The target was alkaline shock protein 23 from bacteria.

Target sequence: MTLEISNDYGKIDISNEVIASVVGGKAVECYGIVGMASRQQVRDGIAEILGHENYAKGIKVTENNGVVDIDMYIIVSYGVKISEVANNVQSTVKYTLEKSLNVSVNSINIFVQGVRVNNTGKKI

Starting minibinder: MDLDELFEKTKKVVEAKSEEEMYRNRKELMEFFKKNGAEFIMSVQLEGGKYASFIFRYNNEAYELELRRENGEIHGELMPAPGFLLNQ

Structure prediction before any mutation:
């Protein structure tokens, strides 16, 4: 139980960046997701695919009393069903955060910033 | 739960013209859900809000409010969830 306890002054910053890195890494593995996009271009901007070192730019974590709301900005493959992508992302992200990081998830909010023809929609 | 108010609050989220306005309106929407004994679960927005979905639980059942912008107007449709999300 007393494993890997972070010190208080670095905990908040590290946990948000760690959450973003883990969530982004798992999300891009999901069927139908081509990559992460930046949240800064929410309105009318053309989304570009983020490198893994920049996933925090496409993920906003809002924490309240140990429970988080996750905002994710993604680019999806052409021809996928958005409901399938959303369902898969929710379950994968929630599972990863709760099981791997012991973080309780309140809501997941997905912003599809773009659609790309990368390969067929069933690459992975 | 007042369905007209639900529609207007979700519409305000979709119509927000800045990130700050969107988060402010979403906070109001989340407070509306809480006030009415509902649990907000997730949202999806596509193409800058041309399509959006808000999924919540109310009276132990899950619902989806789907918003679509067509011809400059936003239309809403409320339906049970998660039938489409679980069956793919």
């Amino acid at each position: 139980m007393t494993l890997e306890i972070s010190n208080d002054y670095g905990k908040i910053d590290i946990s948000n960046e760690v959450i973003a890195s883990v969530v982004g890494g798992k999300a891009v593995e999901c069927y139908g997701i081509v990559g992460m996009a930046s949240r800064q271009q929410v309105r009318d901007g053309i989304a570009e695919i983020l490198g893994h070192e920049n996933y925090a730019k496409g993920i906003k974590v809002t924490e309240n009393n140990g429970v988080v709301d996750i905002d994710m900005y993604i680019i999806v493959s052409y021809g996928v069903k958005i409901s399938e992508v959303a369902n898969n992302v929710q379950s994968t992200v929630k599972y990863t955060l709760e099981k791997s990081l012991n973080v309780s998830v309140n809501s997941i909010n997905i912003f599809v910033q773009g659609v790309r023809v990368n390969n067929t929609g069933k690459k992975i | 739960m007042d369905l007209d108010e639900l529609f207007e609050k979700t519409k305000k989220v979709v119509e927000a013209k800045s990130e700050e306005e969107m988060y402010r309106n979403r906070k109001e929407l989340m407070e509306f859900f809480k006030k009415n004994g509902a649990e907000f679960i997730m949202s999806v927005q596509l193409e800058g809000g041309k399509y959006a979905s808000f999924i919540f639980r109310y009276n132990n059942e899950a619902y989806e409010l789907e918003l679509r912008r067509e011809n400059g107007e936003i239309h809403g449709e409320l339906m049970p969830a998660p039938g489409f999300l679980l069956n793919q």

All structures and binding effects described here were computed, not measured.

## Design 1

R26K, F40H and L85M together were predicted to be severely damaging. In the starting binder, Arg26 formed a salt bridge with target Asp71, Phe40 rested against target Ser107, and Leu85 had no consistent partner. Lysine keeps arginine's charge but has less reach, which may have mattered, though the variant could not be placed reliably. The start remained the baseline.

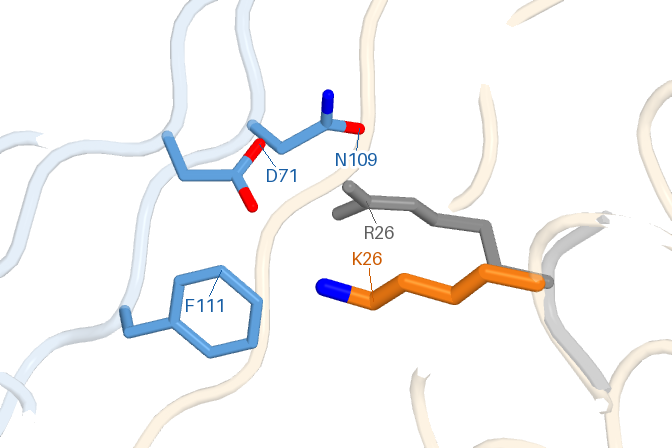
R26K overlaid on the baseline pose, with the old side chain gray, the new one orange, and target Asp71, Asn109 and Phe111 blue. These views use one predicted model apiece and draw its polar contacts as dashes; some don't hold up in repeat predictions, and the text doesn't count them.

## Design 2

The predicted effect of R26S, F40H and E47I was strongly negative. Serine cannot reproduce the salt bridge from binder Arg26 to target Asp71, whereas binder Glu47 had only grazed target Val112. The lost charge was a plausible cause, but no dependable complex emerged to support it.

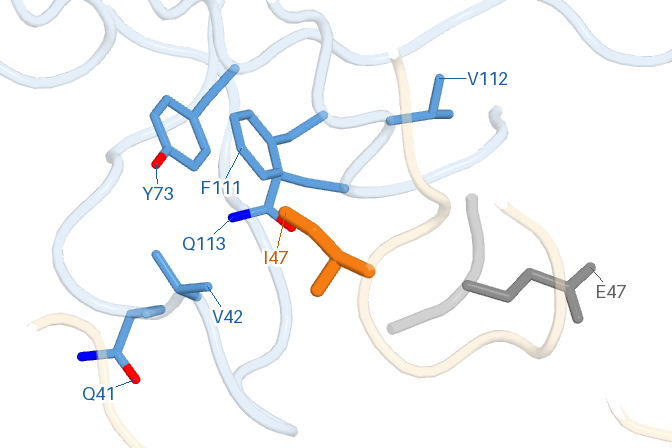
E47I overlaid on the baseline pose, near target Phe111, Val112 and Gln113.

## Design 3

S43T alone was predicted to weaken binding. Ser43, in the binder's first strand, paired its backbone with target Ile108 and Ile110 and hydrogen-bonded to target Asn109. Threonine keeps the hydroxyl and adds a methyl group, which perhaps fitted poorly in these surroundings; its pose was uncertain.

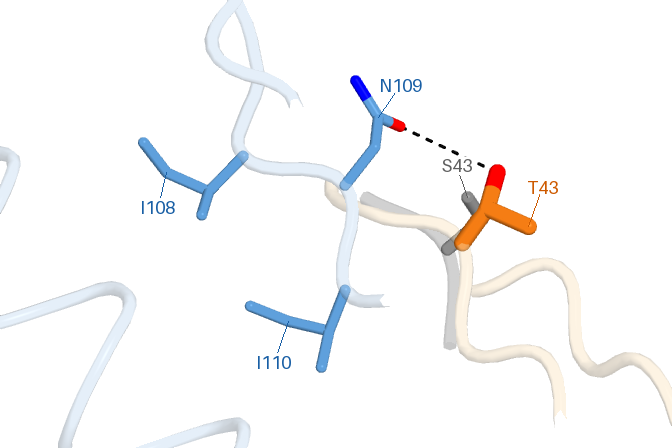
S43T beside target Ile108, Asn109 and Ile110.

## Design 4

With K17L, F40E and I41L, the binder was far inferior by the score. Its Lys17 had made no lasting contact, but Phe40 had touched target Ser107, and Ile41 had formed a backbone hydrogen bond with target Ile108. A new charge and different branching may have disturbed this loop, although no convincing pose was found.

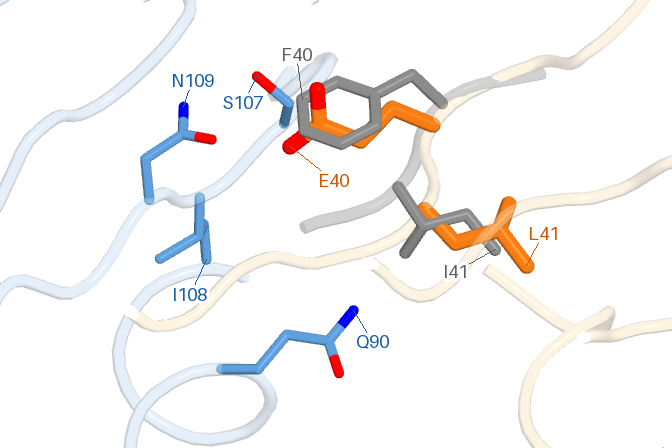
I41L and F40E overlaid on the baseline pose, near target Gln90, Ser107 and Ile108.

## Design 5

R26M, I41Y and Q45F were predicted to be highly deleterious, and the binding mode was unresolved. Methionine removed the charge facing target Asp71. The other changes put large rings on binder residues that had paired with the target backbone, Ile41 with Ile108 and Gln45 with Ile110 and Val112. Any of the three could have contributed.

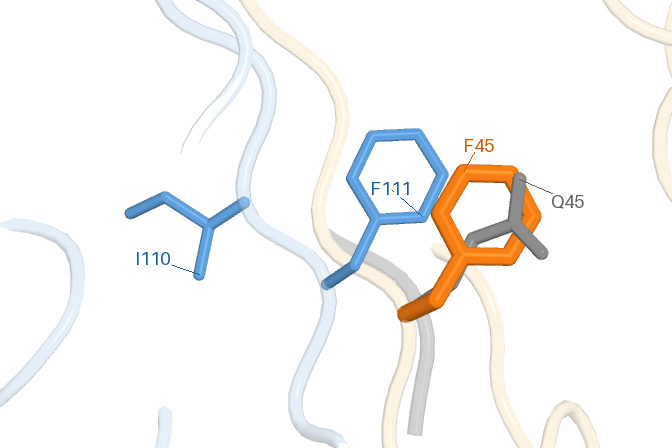
Q45F overlaid on the baseline pose, beside target Ile110 and Phe111.

## Design 6

E47A was predicted to strengthen binding greatly. Glu47, in the loop after the binder's first strand, had only brushed target Val112. Alanine formed a backbone hydrogen bond with that residue and settled against target Gln113. The small, uncharged side chain probably let the main chain approach closely enough to extend the strand pairing. This became the baseline.

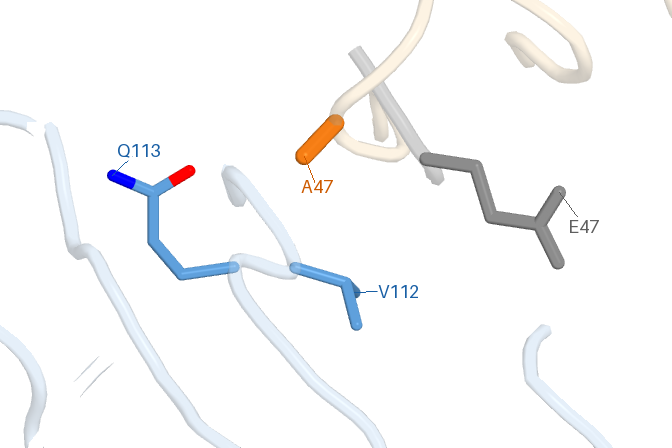
E47A beside target Val112 and Gln113.

## Design 7

Adding M30L, F40Y and Y51W had a negative predicted effect. Binder Tyr40 gained a hydrogen bond to target Asn109, and Trp51 leaned on target Ile82. However, Leu30 lost methionine's faint contacts, while binder Met42 and Phe84 lost their packing against target Ile110 and Asn87, respectively. These losses may have outweighed what the larger aromatics offered.

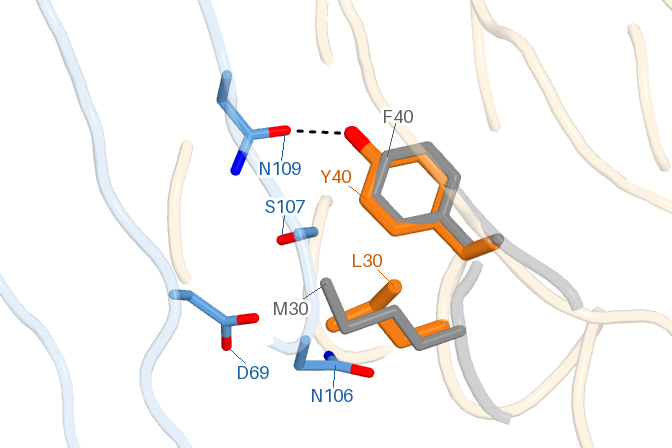
F40Y and M30L near target Asn106, Ser107 and Asn109.

## Design 8

Y23L, A47G and Y51F were predicted to weaken binding sharply. Tyr23, on the binder's second helix, had lain against target Lys60 and hydrogen-bonded to target Asp71; leucine, shorter and lacking a hydroxyl, scarcely reached either. Binder Gly47 lost the backbone bond to target Val112, possibly through added flexibility, and Phe51 made no consistent contact. Two separate parts of the interface suffered at once.

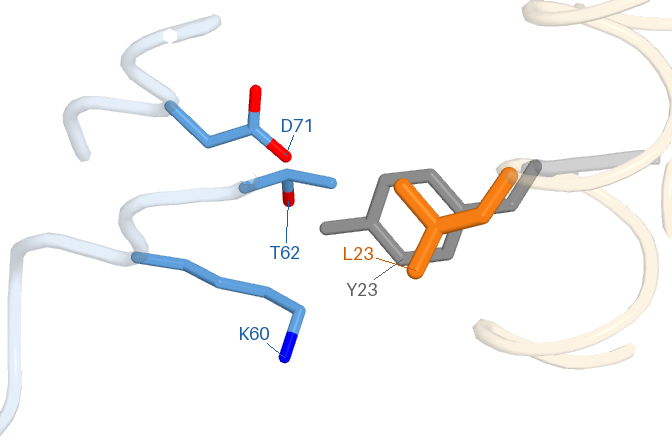
Y23L near target Lys60, Thr62 and Asp71.

## Design 9

The combination of Y23F, R26Y and M42F was far inferior by the score. It removed both the hydroxyl and the positive charge that had engaged target Asp71. It also put a rigid ring where flexible binder Met42 had fitted among target Ala86, Gln90 and Ile110. Without a trustworthy pose, these were only possible explanations.

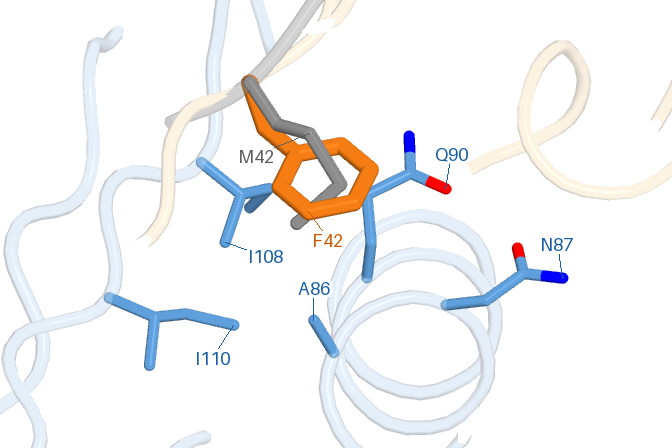
M42F overlaid on the baseline pose, near target Ala86, Gln90 and Ile110.

## Design 10

On its own, M42T was predicted to be deleterious. Threonine kept the contact with target Gln90 and hydrogen-bonded to the backbone of target Ile108, but no longer reached target Ala86 or Ile110. The polar bond apparently did not repay the lost nonpolar packing.

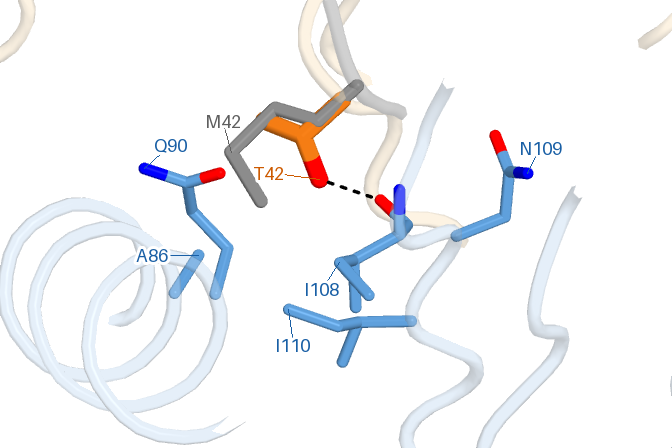
M42T among target Ala86, Gln90, Ile108 and Ile110.

## Design 11

S43T, now on the baseline carrying E47A, had a negative predicted effect. Threonine still bonded to target Asn109 and Ile110, but binder positions 41 and 43 both lost their backbone bonds to target Ile108. The branched side chain seemed to loosen one end of the strand pairing.

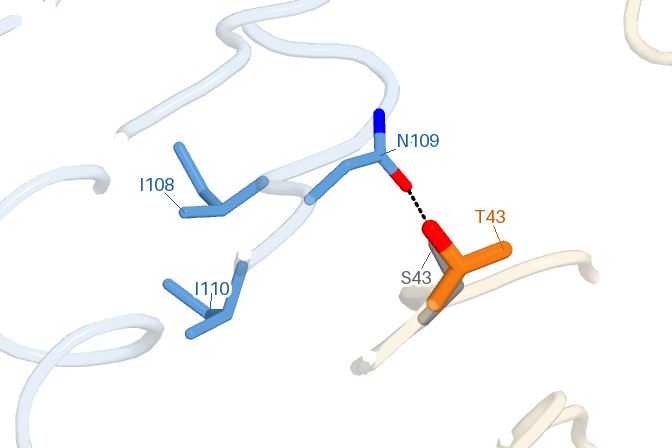
S43T facing target Ile108, Asn109 and Ile110.

## Design 12

R26Y alone was predicted to be very damaging, and no reliable complex was obtained. Tyrosine cannot form the salt bridge that binder Arg26 had made with target Asp71. This isolated change suggested that the arginine was an anchor, consistent with the poor results of every earlier design that replaced it.

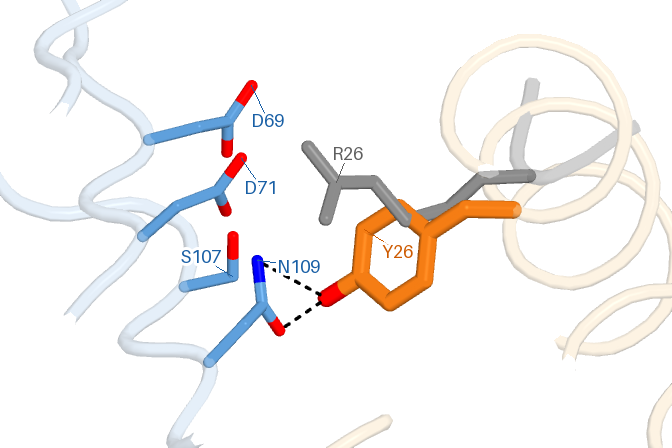
R26Y near target Asp69, Asp71, Ser107 and Asn109.

## Design 13

For S43P, Q45E and N87L, the predicted effect was strongly negative. Proline lacks the amide hydrogen used in strand pairing, so it probably disrupted the bonding to target Ile108 and Ile110. Glutamate added charge where binder Gln45 had met target Phe111, and leucine removed the polar side chain of binder Asn87, which had bonded to the target's own Asn87. The pose was undetermined, and the effects could not be separated.

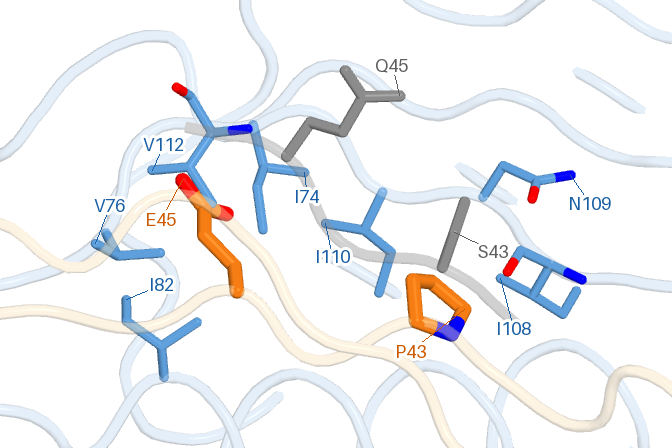
Q45E and S43P overlaid on the baseline pose, near target Ile108, Ile110 and Val112.

## Design 14

F40N, M42T and I55F together were predicted to be advantageous. Phe55, on the binder's second strand, reached Ser83 and Ala86 on the target helix, whereas isoleucine had made no stable contact. Binder Thr42 hydrogen-bonded to target Gln90. Asn40 gave up the contact with target Ser107, which binder Met30 and Ile41 took over.

Since M42T alone had been unfavorable, Phe55 may have compensated by covering target Ala86, but no single change could be credited. All three entered the baseline.

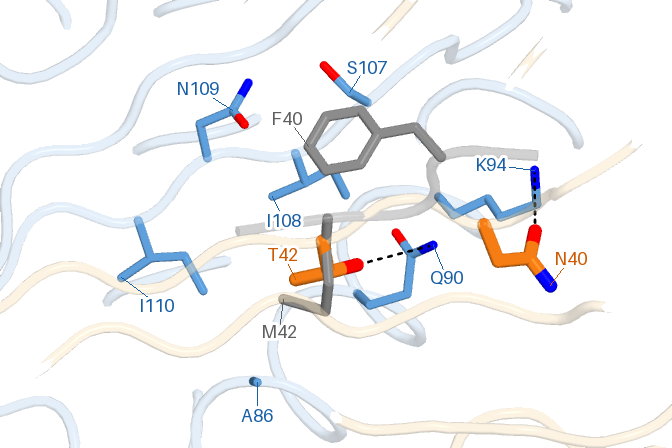
M42T and F40N near target Ala86, Gln90, Lys94 and Ser107.

## Design 15

On this baseline, S43T was predicted to be neutral. Threonine kept serine's bonds to target Ile108, Asn109 and Ile110, although binder Met30 lost contact with target Asn106. The cost of the methyl group thus seemed to depend on neighboring residues. Ser43 was retained.

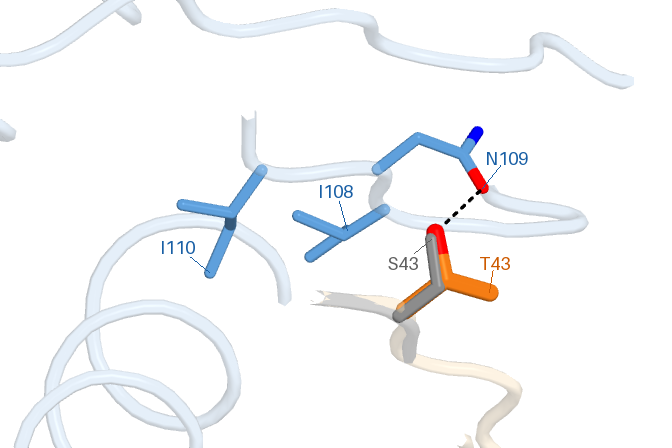
S43T alongside target Ile108, Asn109 and Ile110.

## Design 16

L85F was predicted to be beneficial. In the binder's C-terminal loop, phenylalanine kept leucine's backbone hydrogen bond to target Asn87 and added packing against target Gln90. Binder Gly83 and Gln88 gained hydrogen bonds to those two residues, respectively, suggesting that the ring seated the loop better on the helix.

In exchange, binder Thr42 went from bonding with target Gln90 to simply touching it, and some packing on target Ile82 and Ala86 disappeared. The change was carried forward.

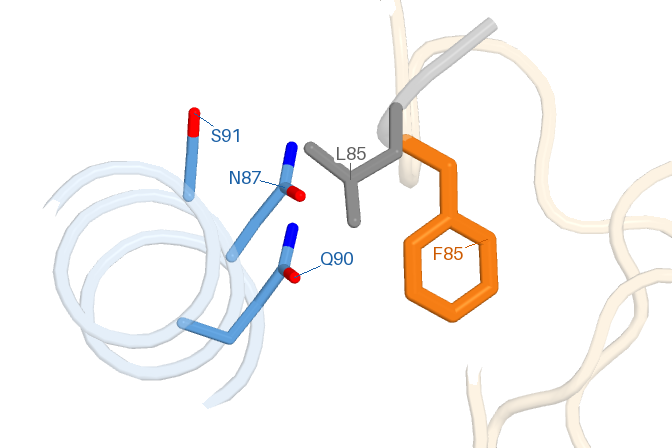
L85F beside target Asn87, Gln90 and Ser91.

## Design 17

F84S was inferior to the baseline by the score. The binder's ring had covered target Ala86, Asn87 and Gln90, whereas serine offered only a hydrogen bond to that asparagine. Binder Gly83, Phe85 and Gln88 also lost their hydrogen bonds to the helix, despite packing gains elsewhere. Phe84 probably held the loop in place, and it was kept.

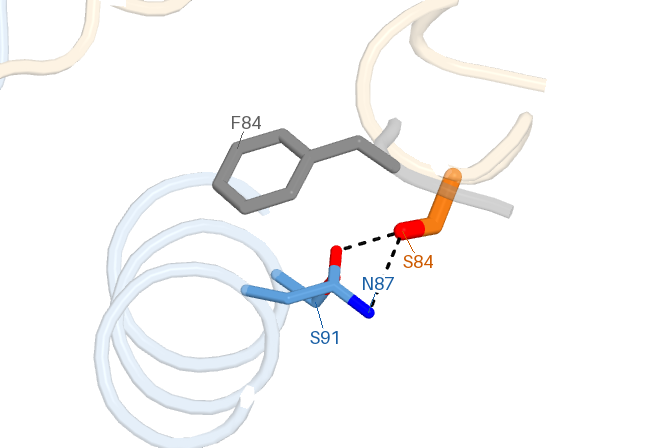
F84S near target Asn87 and Ser91, with the old binder overlaid on the new pose.

## What the predictions favored

The best design carried F40N, M42T, E47A, I55F and L85F, and was far superior to the start by the score.

Final sequence: MDLDELFEKTKKVVEAKSEEEMYRNRKELMEFFKKNGAENITSVQLAGGKYASFFFRYNNEAYELELRRENGEIHGELMPAPGFFLNQ

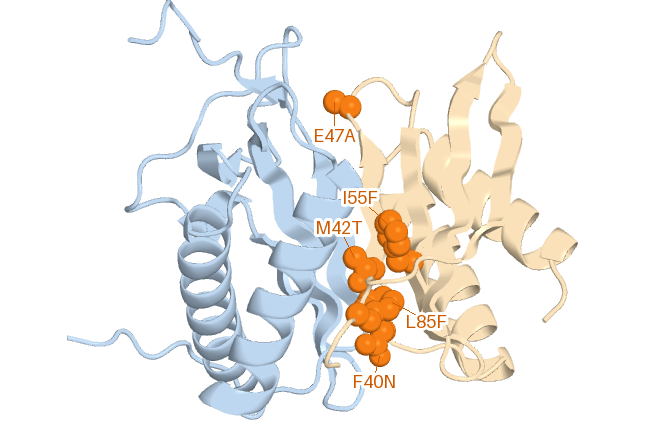
The final complex, with the target pale blue, the binder pale orange and side chains that differ from the start as orange spheres.

The predictions favored backbone pairing of binder positions 41, 43, 45 and 47 with target Ile108, Ile110 and Val112. Serine suited position 43 and alanine position 47, while binder Val44 and Leu46 supplied nonpolar packing. On the binder's second helix, Arg26 and Tyr23 offered target Asp71 a positive charge and a hydroxyl, and Glu19 paired with target Arg39. The target helix was best covered by aromatic rings at binder positions 55, 84 and 85, although Phe55 was only tested together with Asn40 and Thr42.

The predictions argued against replacing binder Arg26, shrinking Phe84 to serine, or shortening Met42 without accompanying changes, and threonine at 43 was at best neutral. Proline at 43, glycine at 47 and loss of the Tyr23 hydroxyl also looked worth avoiding, though that evidence came only from combined changes.